Q: What is the target, and where does the binder sit?

A: It is a Pseudomonas protein containing an NTF2 fold immunity protein domain. The binder, a nanobody, meets a patch of helices, strands and loops, mainly through its CDR3 loop and framework. Every structure and outcome here is computed, and none is measured.

Q: The target sequence is: MEKEVSVVEALKGFMSEMRDWETAFRDEQMSLIDADKDTSDCDKKYEPELKRILTKFSVSDERSWARLVDLGCGSPPTYDPERDVISKPVQEGKNYTVVVEQMARLKAVYKFVLKNTENGWLIVRKETKNGDKWKKAAL

The starting nanobody, numbered sequentially rather than by an antibody scheme, is: QLQLVESGGGLVQAGGSMRLSCAASGTISREVMGWHRQAPGKQRELVAKIAGDKTEYDDSVKGRFTISRDNTKNTVYLQMNSLKVEDTAVYYCAAGSGWYTQLIYWGQGTQVTVSS

In silico complex, binder last:
């Protein structure tokens, strides 16, 4: 009960900060692209914030942190805890698994694995549903 | 906002070939472009994606399908050869801004039906 509530709150925190980052970055990036301007300073501005979010909420892993390579962002945002459907957590050993259904046009399905650490709940990995299979994905 | 319109779908016999086209309303040279498909009662799956010279294919279509694009025409193609009944689905053109994130713009789709 208490762990299920706290793990969902941690995941929602991650989703909310990623939404805010993605929305702000996409808006500024598109403004520059529409004006036929260079985006490199915008990228330099937003990369450290993405790294801060990933560090705060997740375990460093090349696959999980791959969004830092190209700073992928979109509209509508990838996550939104007020839009998306978040499952009841399922305990698997010391870890908890939470499924998120993205309630946007794409309607992606994500599976997050979280572990409880001395620094709070951290995302260990994300997977996305592709056909009938789960595939490792970047946060 | 980029608009995507798919065309080229239809009915084809197993073993046949078909080419899908996706016309974009604007410049695609900076976008990751891709094709997804969804069979009845199944979850949507990535078929192929392309950015620059980089491509990725679902294992079920490797060697049979080829994604390509013409940036001067803002058009993405999916050449489908050696078609199987299992390839029957609605095919959606998609676009996004990063290789490691999901594609976020979608067309309305085009039906591909492969008969035995």
């Amino acid at each position: 009960m208490e762990k299920e509530v706290s793990v969902v709150e941690a995941l929602k925190g991650f989703m909310s900060e990623m939404r805010d980052w993605e929305t702000a970055f996409r808006d500024e990036q598109m403004s520059l692209i529409d004006a036929d301007k260079d985006t490199s300073d915008c990228d330099k501005k937003y990369e450290p914030e993405l790294k801060r979010i990933l560090t705060k909420f997740s375990v460093s892993d090349e696959r999980s942190w791959a969004r830092l390579v190209d700073l992928g962002c979109g509209s509508p945002p990838t996550y939104d805890p007020e839009r998306d459907v978040i499952s009841k957590p399922v305990q698997e050993g010391k870890n908890y698994t939470v499924v998120v259904e993205q309630m946007a046009r794409l309607k992606a399905v994500y599976k997050f694995v979280l572990k409880n650490t001395e620094n709070g709940w951290l995302i260990v990995r994300k997977e996305t549903k592709n056909g009938d299979k789960w595939k490792k994905a970047a946060l | 906002q980029l608009q995507l319109v798919e065309s080229g779908g239809g009915l084809v016999q197993a073993g046949g070939s078909m080419r899908l086209s996706c016309a974009a309303s604007g410049t695609i040279s900076r976008e990751v472009m891709g094709w997804h498909r969804q069979a009845p009662g199944k979850q949507r799956e990535l078929v192929a994606k392309i950015a620059g010279d980089k491509t990725e294919y679902d294992d079920s279509v490797k060697g049979r399908f080829t994604i390509s694009r013409d940036n001067t025409k803002n058009t993405v193609y999916l050449q489908m050869n050696s078609l199987k009944v299992e390839d029957t689905a609605v095919y959606y053109c998609a676009a996004g801004s990063g290789w490691y994130t999901q594609l976020i713009y979608w067309g309305q789709g085009t039906q591909v039906t492969v008969s035995s």

If we put tryptophan in place of Thr101 in CDR3, should we expect the binder to improve?

A: No, expect a decline. Thr101 rests against the target's Arg67 and Gly72, whereas the tryptophan variant cannot be placed reliably. The double ring may be too bulky here.

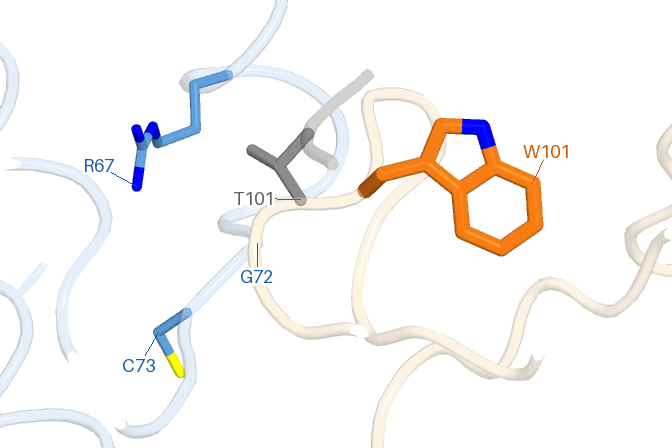
Tryptophan (orange) in place of Thr101 (gray), with target residues Arg67, Gly72 and Cys73 in blue. Each close-up shows one of several predicted models, with close polar atoms joined by dashes; only those that persist from model to model count as bonds in the text.

Q: Does asparagine in place of Arg30, in CDR1, leave binding better or worse than in the starting design?

A: Far worse, by prediction. Arg30 only grazes the target's Ile33 and Asp36, yet the variant has no dependable binding pose. Such light contacts do not explain so large a loss.

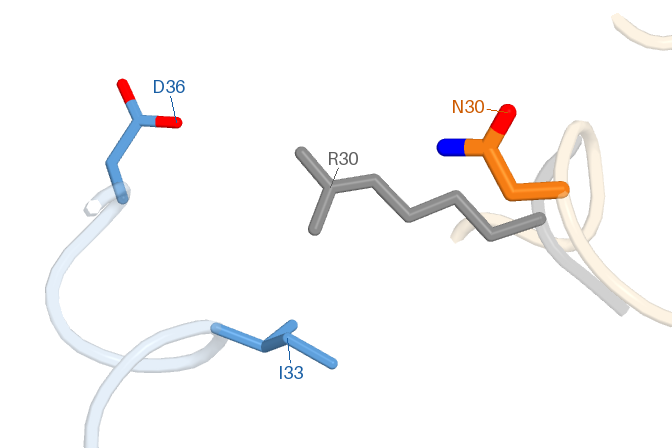
Asparagine in place of Arg30, overlaid on the earlier pose beside target Ile33 and Asp36.

Q: What is the verdict on aspartate in place of Gln102 in CDR3: tighter, looser or the same?

A: Tighter, as modelled. Glutamine touches the target's Leu106 and hydrogen-bonds to its Tyr110. Aspartate gives up the Leu106 contact, keeps the hydrogen bond and settles against Tyr110, so a shorter, charged acceptor may fit better. This variant becomes the current lead.

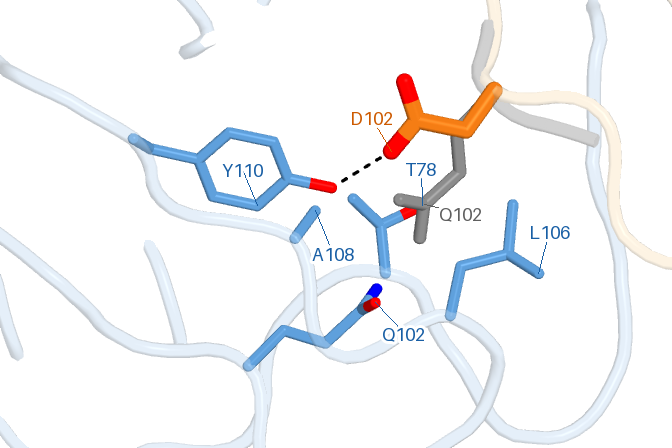
Aspartate in place of the binder's Gln102, with target Leu106, Ala108 and Tyr110.

Q: Suppose I claim that tyrosine in place of Gly98, in CDR3, beats the current lead. Do you agree?

A: I disagree; it is predicted to bind far worse. Gly98 lightly brushes the target's Asp70 and Gly72, and with tyrosine no convincing complex emerges. The loop may need glycine's small size or backbone freedom.

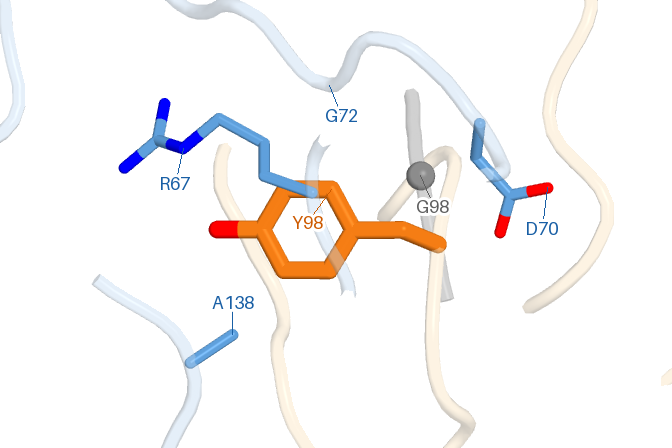
Tyrosine in place of Gly98, with target Arg67, Asp70 and Gly72.

Q: Should we expect an improvement from asparagine in place of the neighboring Trp99?

A: No, expect a steep decline. Trp99 hydrogen-bonds through its backbone to the target's Asp70, and the variant's placement is uncertain. Asparagine has the same backbone, so that bond alone cannot explain the loss; perhaps the ring supports the loop's shape.

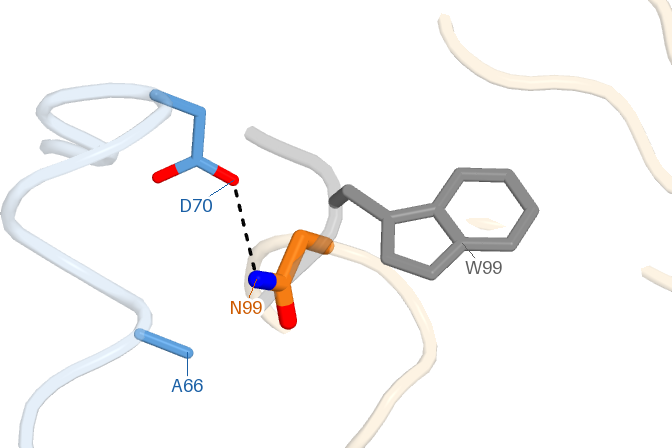
Asparagine in place of Trp99, with target Ala66 and Asp70.

Q: Is binding better or worse with isoleucine in place of Thr101?

A: Better, by prediction. Isoleucine keeps threonine's contacts with the target's Arg67 and Gly72 and adds Cys73. It is branched like threonine but larger and nonpolar, and probably fills the space more fully. Although the binder's Tyr105 loses a hydrogen bond to target Arg26, Ile101 joins Asp102 in the current lead.

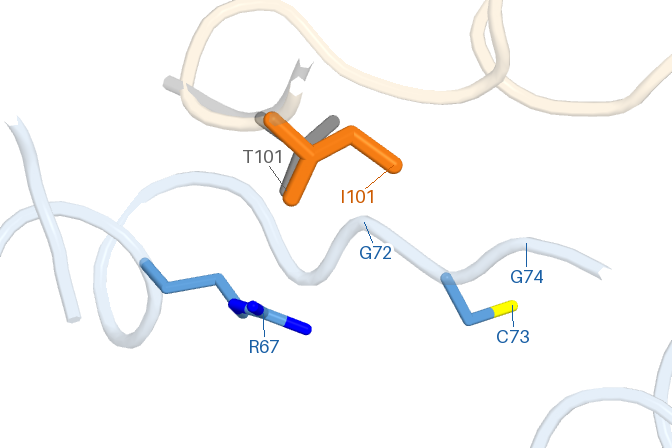
Isoleucine in place of Thr101, with target Arg67, Gly72 and Cys73.

Q: Tighter, looser or the same with glutamate in place of Ile104, further along CDR3?

A: Tighter binding is expected. Isoleucine lies against the target's Gly74 and Arg105. Glutamate still touches Arg105 and hydrogen-bonds to the backbone of target Ser75. Its negative charge may also suit the arginine, though no salt bridge is modelled. The current lead takes on Glu104.

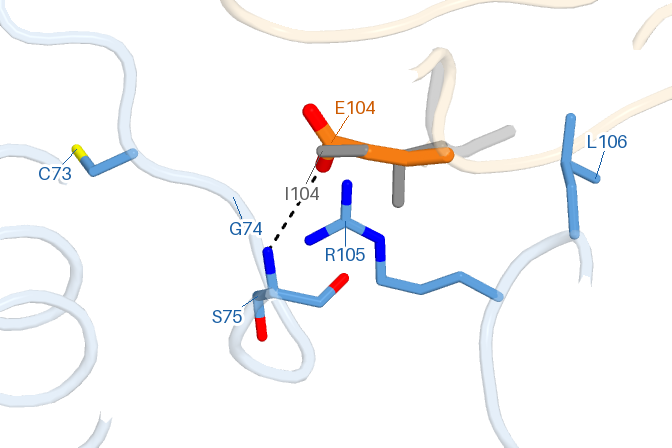
Glutamate in place of Ile104, with target Gly74, Ser75 and Arg105.

Q: Tyrosine in place of Glu104 makes a better binder than the current lead: agree or disagree?

A: Disagree; computed binding is worse. Tyrosine leans on the target's Gly74 but lacks the Ser75 bond and the Arg105 contact. The binder's Trp106 now touches that arginine, apparently without making up the difference.

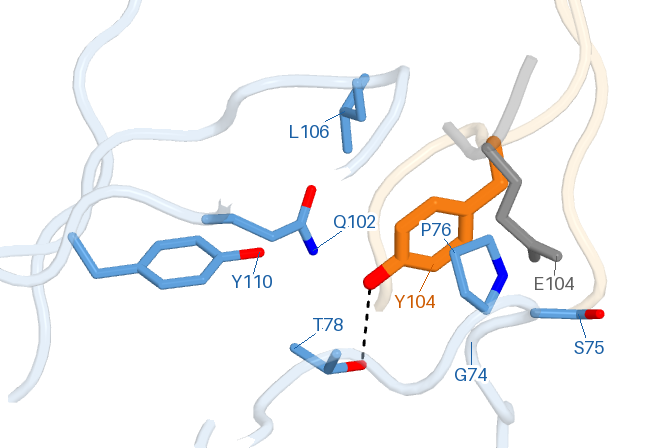
Tyrosine in place of Glu104, with target Gly74, Ser75 and Pro76.

Q: If we introduced tyrosine in place of Ile101, should the binder improve?

A: No, expect a large decline. Tyrosine retains isoleucine's contacts and adds hydrogen bonds to the target's Glu22, Thr78 and Arg105 and the backbone of Gly74. However, the binder's Asp102 loses its backbone hydrogen bond to Arg105. Accommodating the ring may shift the loop at a cost the added contacts do not repay.

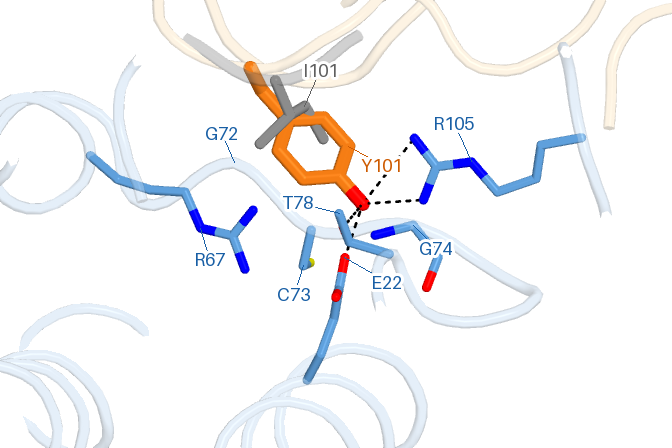
Tyrosine in place of Ile101, with target Glu22, Gly74, Thr78 and Arg105.

Q: Does glutamate in place of Ile101 leave binding better or worse?

A: Worse, as modelled. Glutamate keeps contact with the target's Arg67, loses Gly72 and Cys73, and sits near Asp70, which probably repels it. The binder's Glu104 also loses its Ser75 bond. New hydrogen bonds, from binder Gln1 to the Ser75 backbone and from the binder's Tyr100 backbone to Asp70, seem not to compensate.

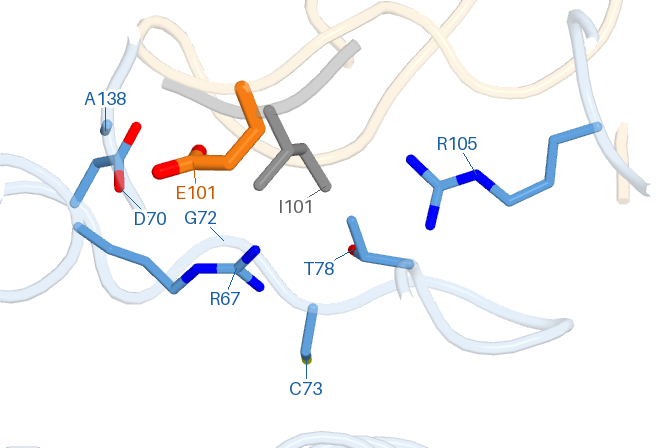
Glutamate in place of Ile101, with target Arg67, Asp70, Gly72 and Cys73.

Q: What is your verdict on lysine in place of Tyr100 in CDR3?

A: Much looser, by prediction. Tyr100 lies along the target's helical residues Ala66, Val69 and Asp70, while the lysine variant finds no trustworthy pose. A flexible, charged chain is probably a poor substitute for a ring on this partly nonpolar surface.

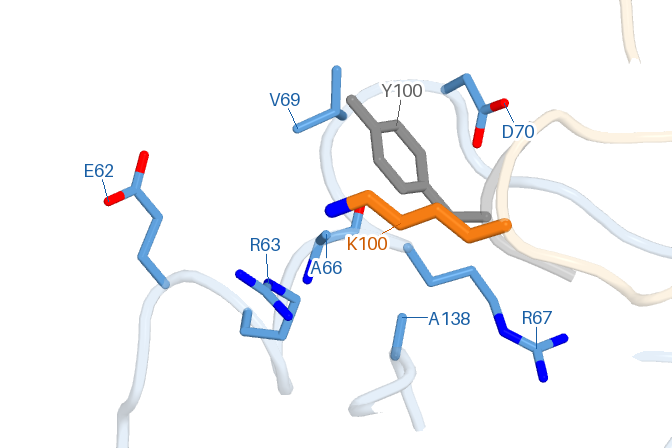
Lysine in place of Tyr100, overlaid on the earlier pose beside target Ala66, Val69 and Asp70.

Q: Say that asparagine in place of Trp99, this time in the current lead, improves binding. Do you agree?

A: I disagree; predicted binding is again far worse. The lead has the same backbone bond to target Asp70, and the variant again cannot be positioned with confidence. The substitutions gained since do not appear to make tryptophan dispensable.

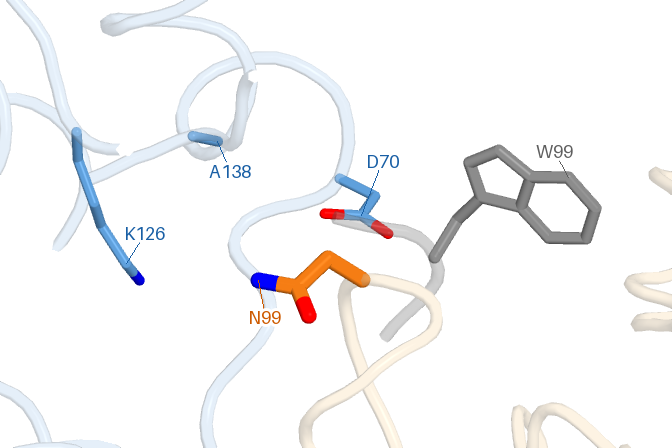
Asparagine in place of Trp99, overlaid on the earlier pose beside target Asp70, Lys126 and Ala138.

Q: Should we expect a gain from isoleucine in place of Gly98?

A: No, expect a sharp drop. Glycine's contacts with target Asp70 and Gly72 are faint, yet isoleucine, like tyrosine, leaves no reliable complex. Both results suggest a limit set by space or backbone shape.

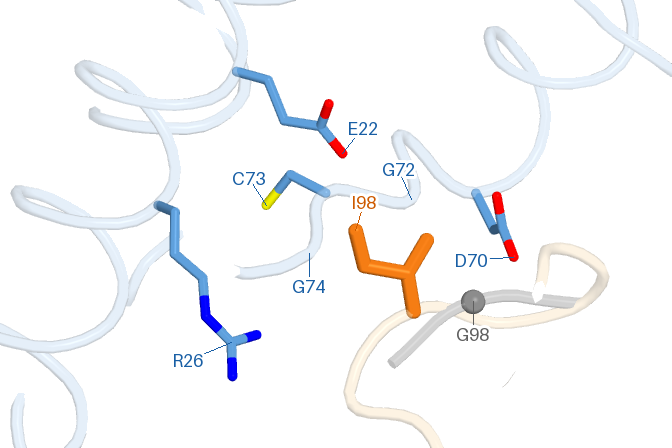
Isoleucine in place of Gly98, overlaid on the earlier pose beside target Asp70, Gly72 and Cys73.

Q: Is binding better or worse with glutamine back in place of Asp102?

A: Far worse, as computed. Glutamine preserves the bonds to target Arg105 and Tyr110 and even adds one to Thr128, but the binder's Glu104 loses its bond to Ser75. The longer side chain may nudge the loop out of position. Aspartate is thus favored in both backgrounds.

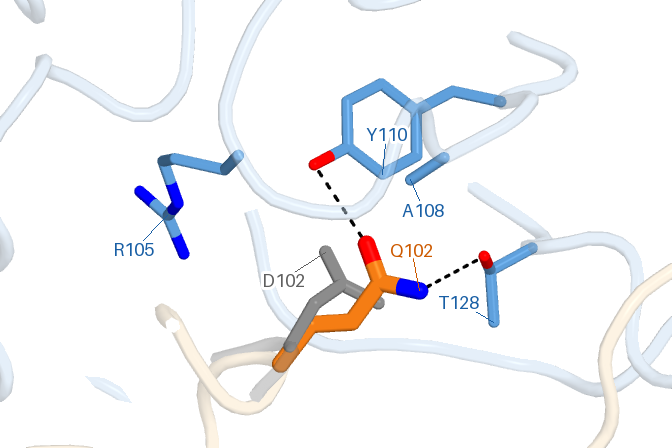
Glutamine in place of Asp102, with target Arg105, Tyr110 and Thr128.

Q: Tighter, looser or the same with phenylalanine in place of Tyr100?

A: About the same, by prediction. Phenylalanine still covers the target's Ala66 and Val69 and loses only the Asp70 contact. Together with the lysine variant, this suggests that the ring matters more than the hydroxyl. The current lead keeps tyrosine.

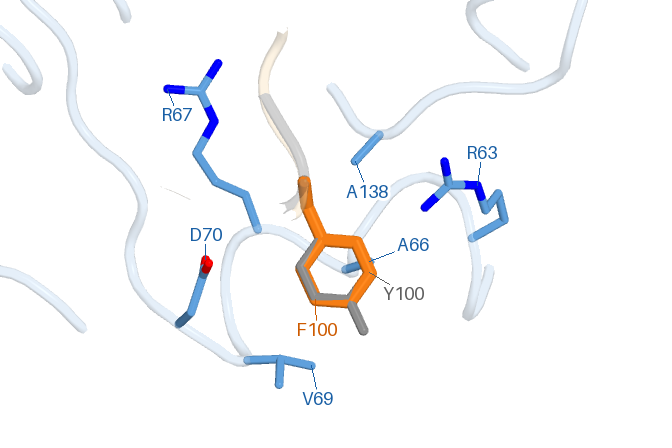
Phenylalanine in place of Tyr100, with target Ala66, Val69 and Asp70.

Q: Which design ranks best overall?

A: The one carrying Ile101, Asp102 and Glu104. It is predicted to bind far better than the start, with a confidently modelled interface. Its sequence is: QLQLVESGGGLVQAGGSMRLSCAASGTISREVMGWHRQAPGKQRELVAKIAGDKTEYDDSVKGRFTISRDNTKNTVYLQMNSLKVEDTAVYYCAAGSGWYIDLEYWGQGTQVTVSS

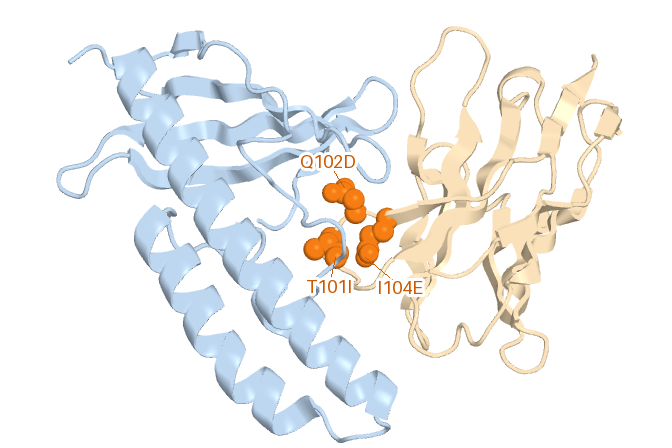
The final complex, with the target pale blue, the binder pale orange and side chains that differ from the start as orange spheres.

Q: What does this target want from a binder?

A: The predictions favor a CDR3 with an aromatic ring at 100 against the target's Ala66 and Val69, and a medium-sized nonpolar side chain at 101 against Arg67, Gly72 and Cys73. They favor aspartate at 102 beside target Tyr110, and glutamate at 104 reaching the Ser75 backbone. Outside CDR3, binder residues 43 to 46 meet the target's Leu106 and residues 129 to 131, and binder Asp58 forms a salt bridge with Lys135, though no variant tests these.

They also favor keeping the binder's Arg30, Gly98 and Trp99, despite their modest contacts. They weigh against lysine at 100, large rings or negative charge at 101, glutamine at 102 and tyrosine at 104. Extra hydrogen bonds are no assurance of better predicted binding when a neighboring residue loses its own.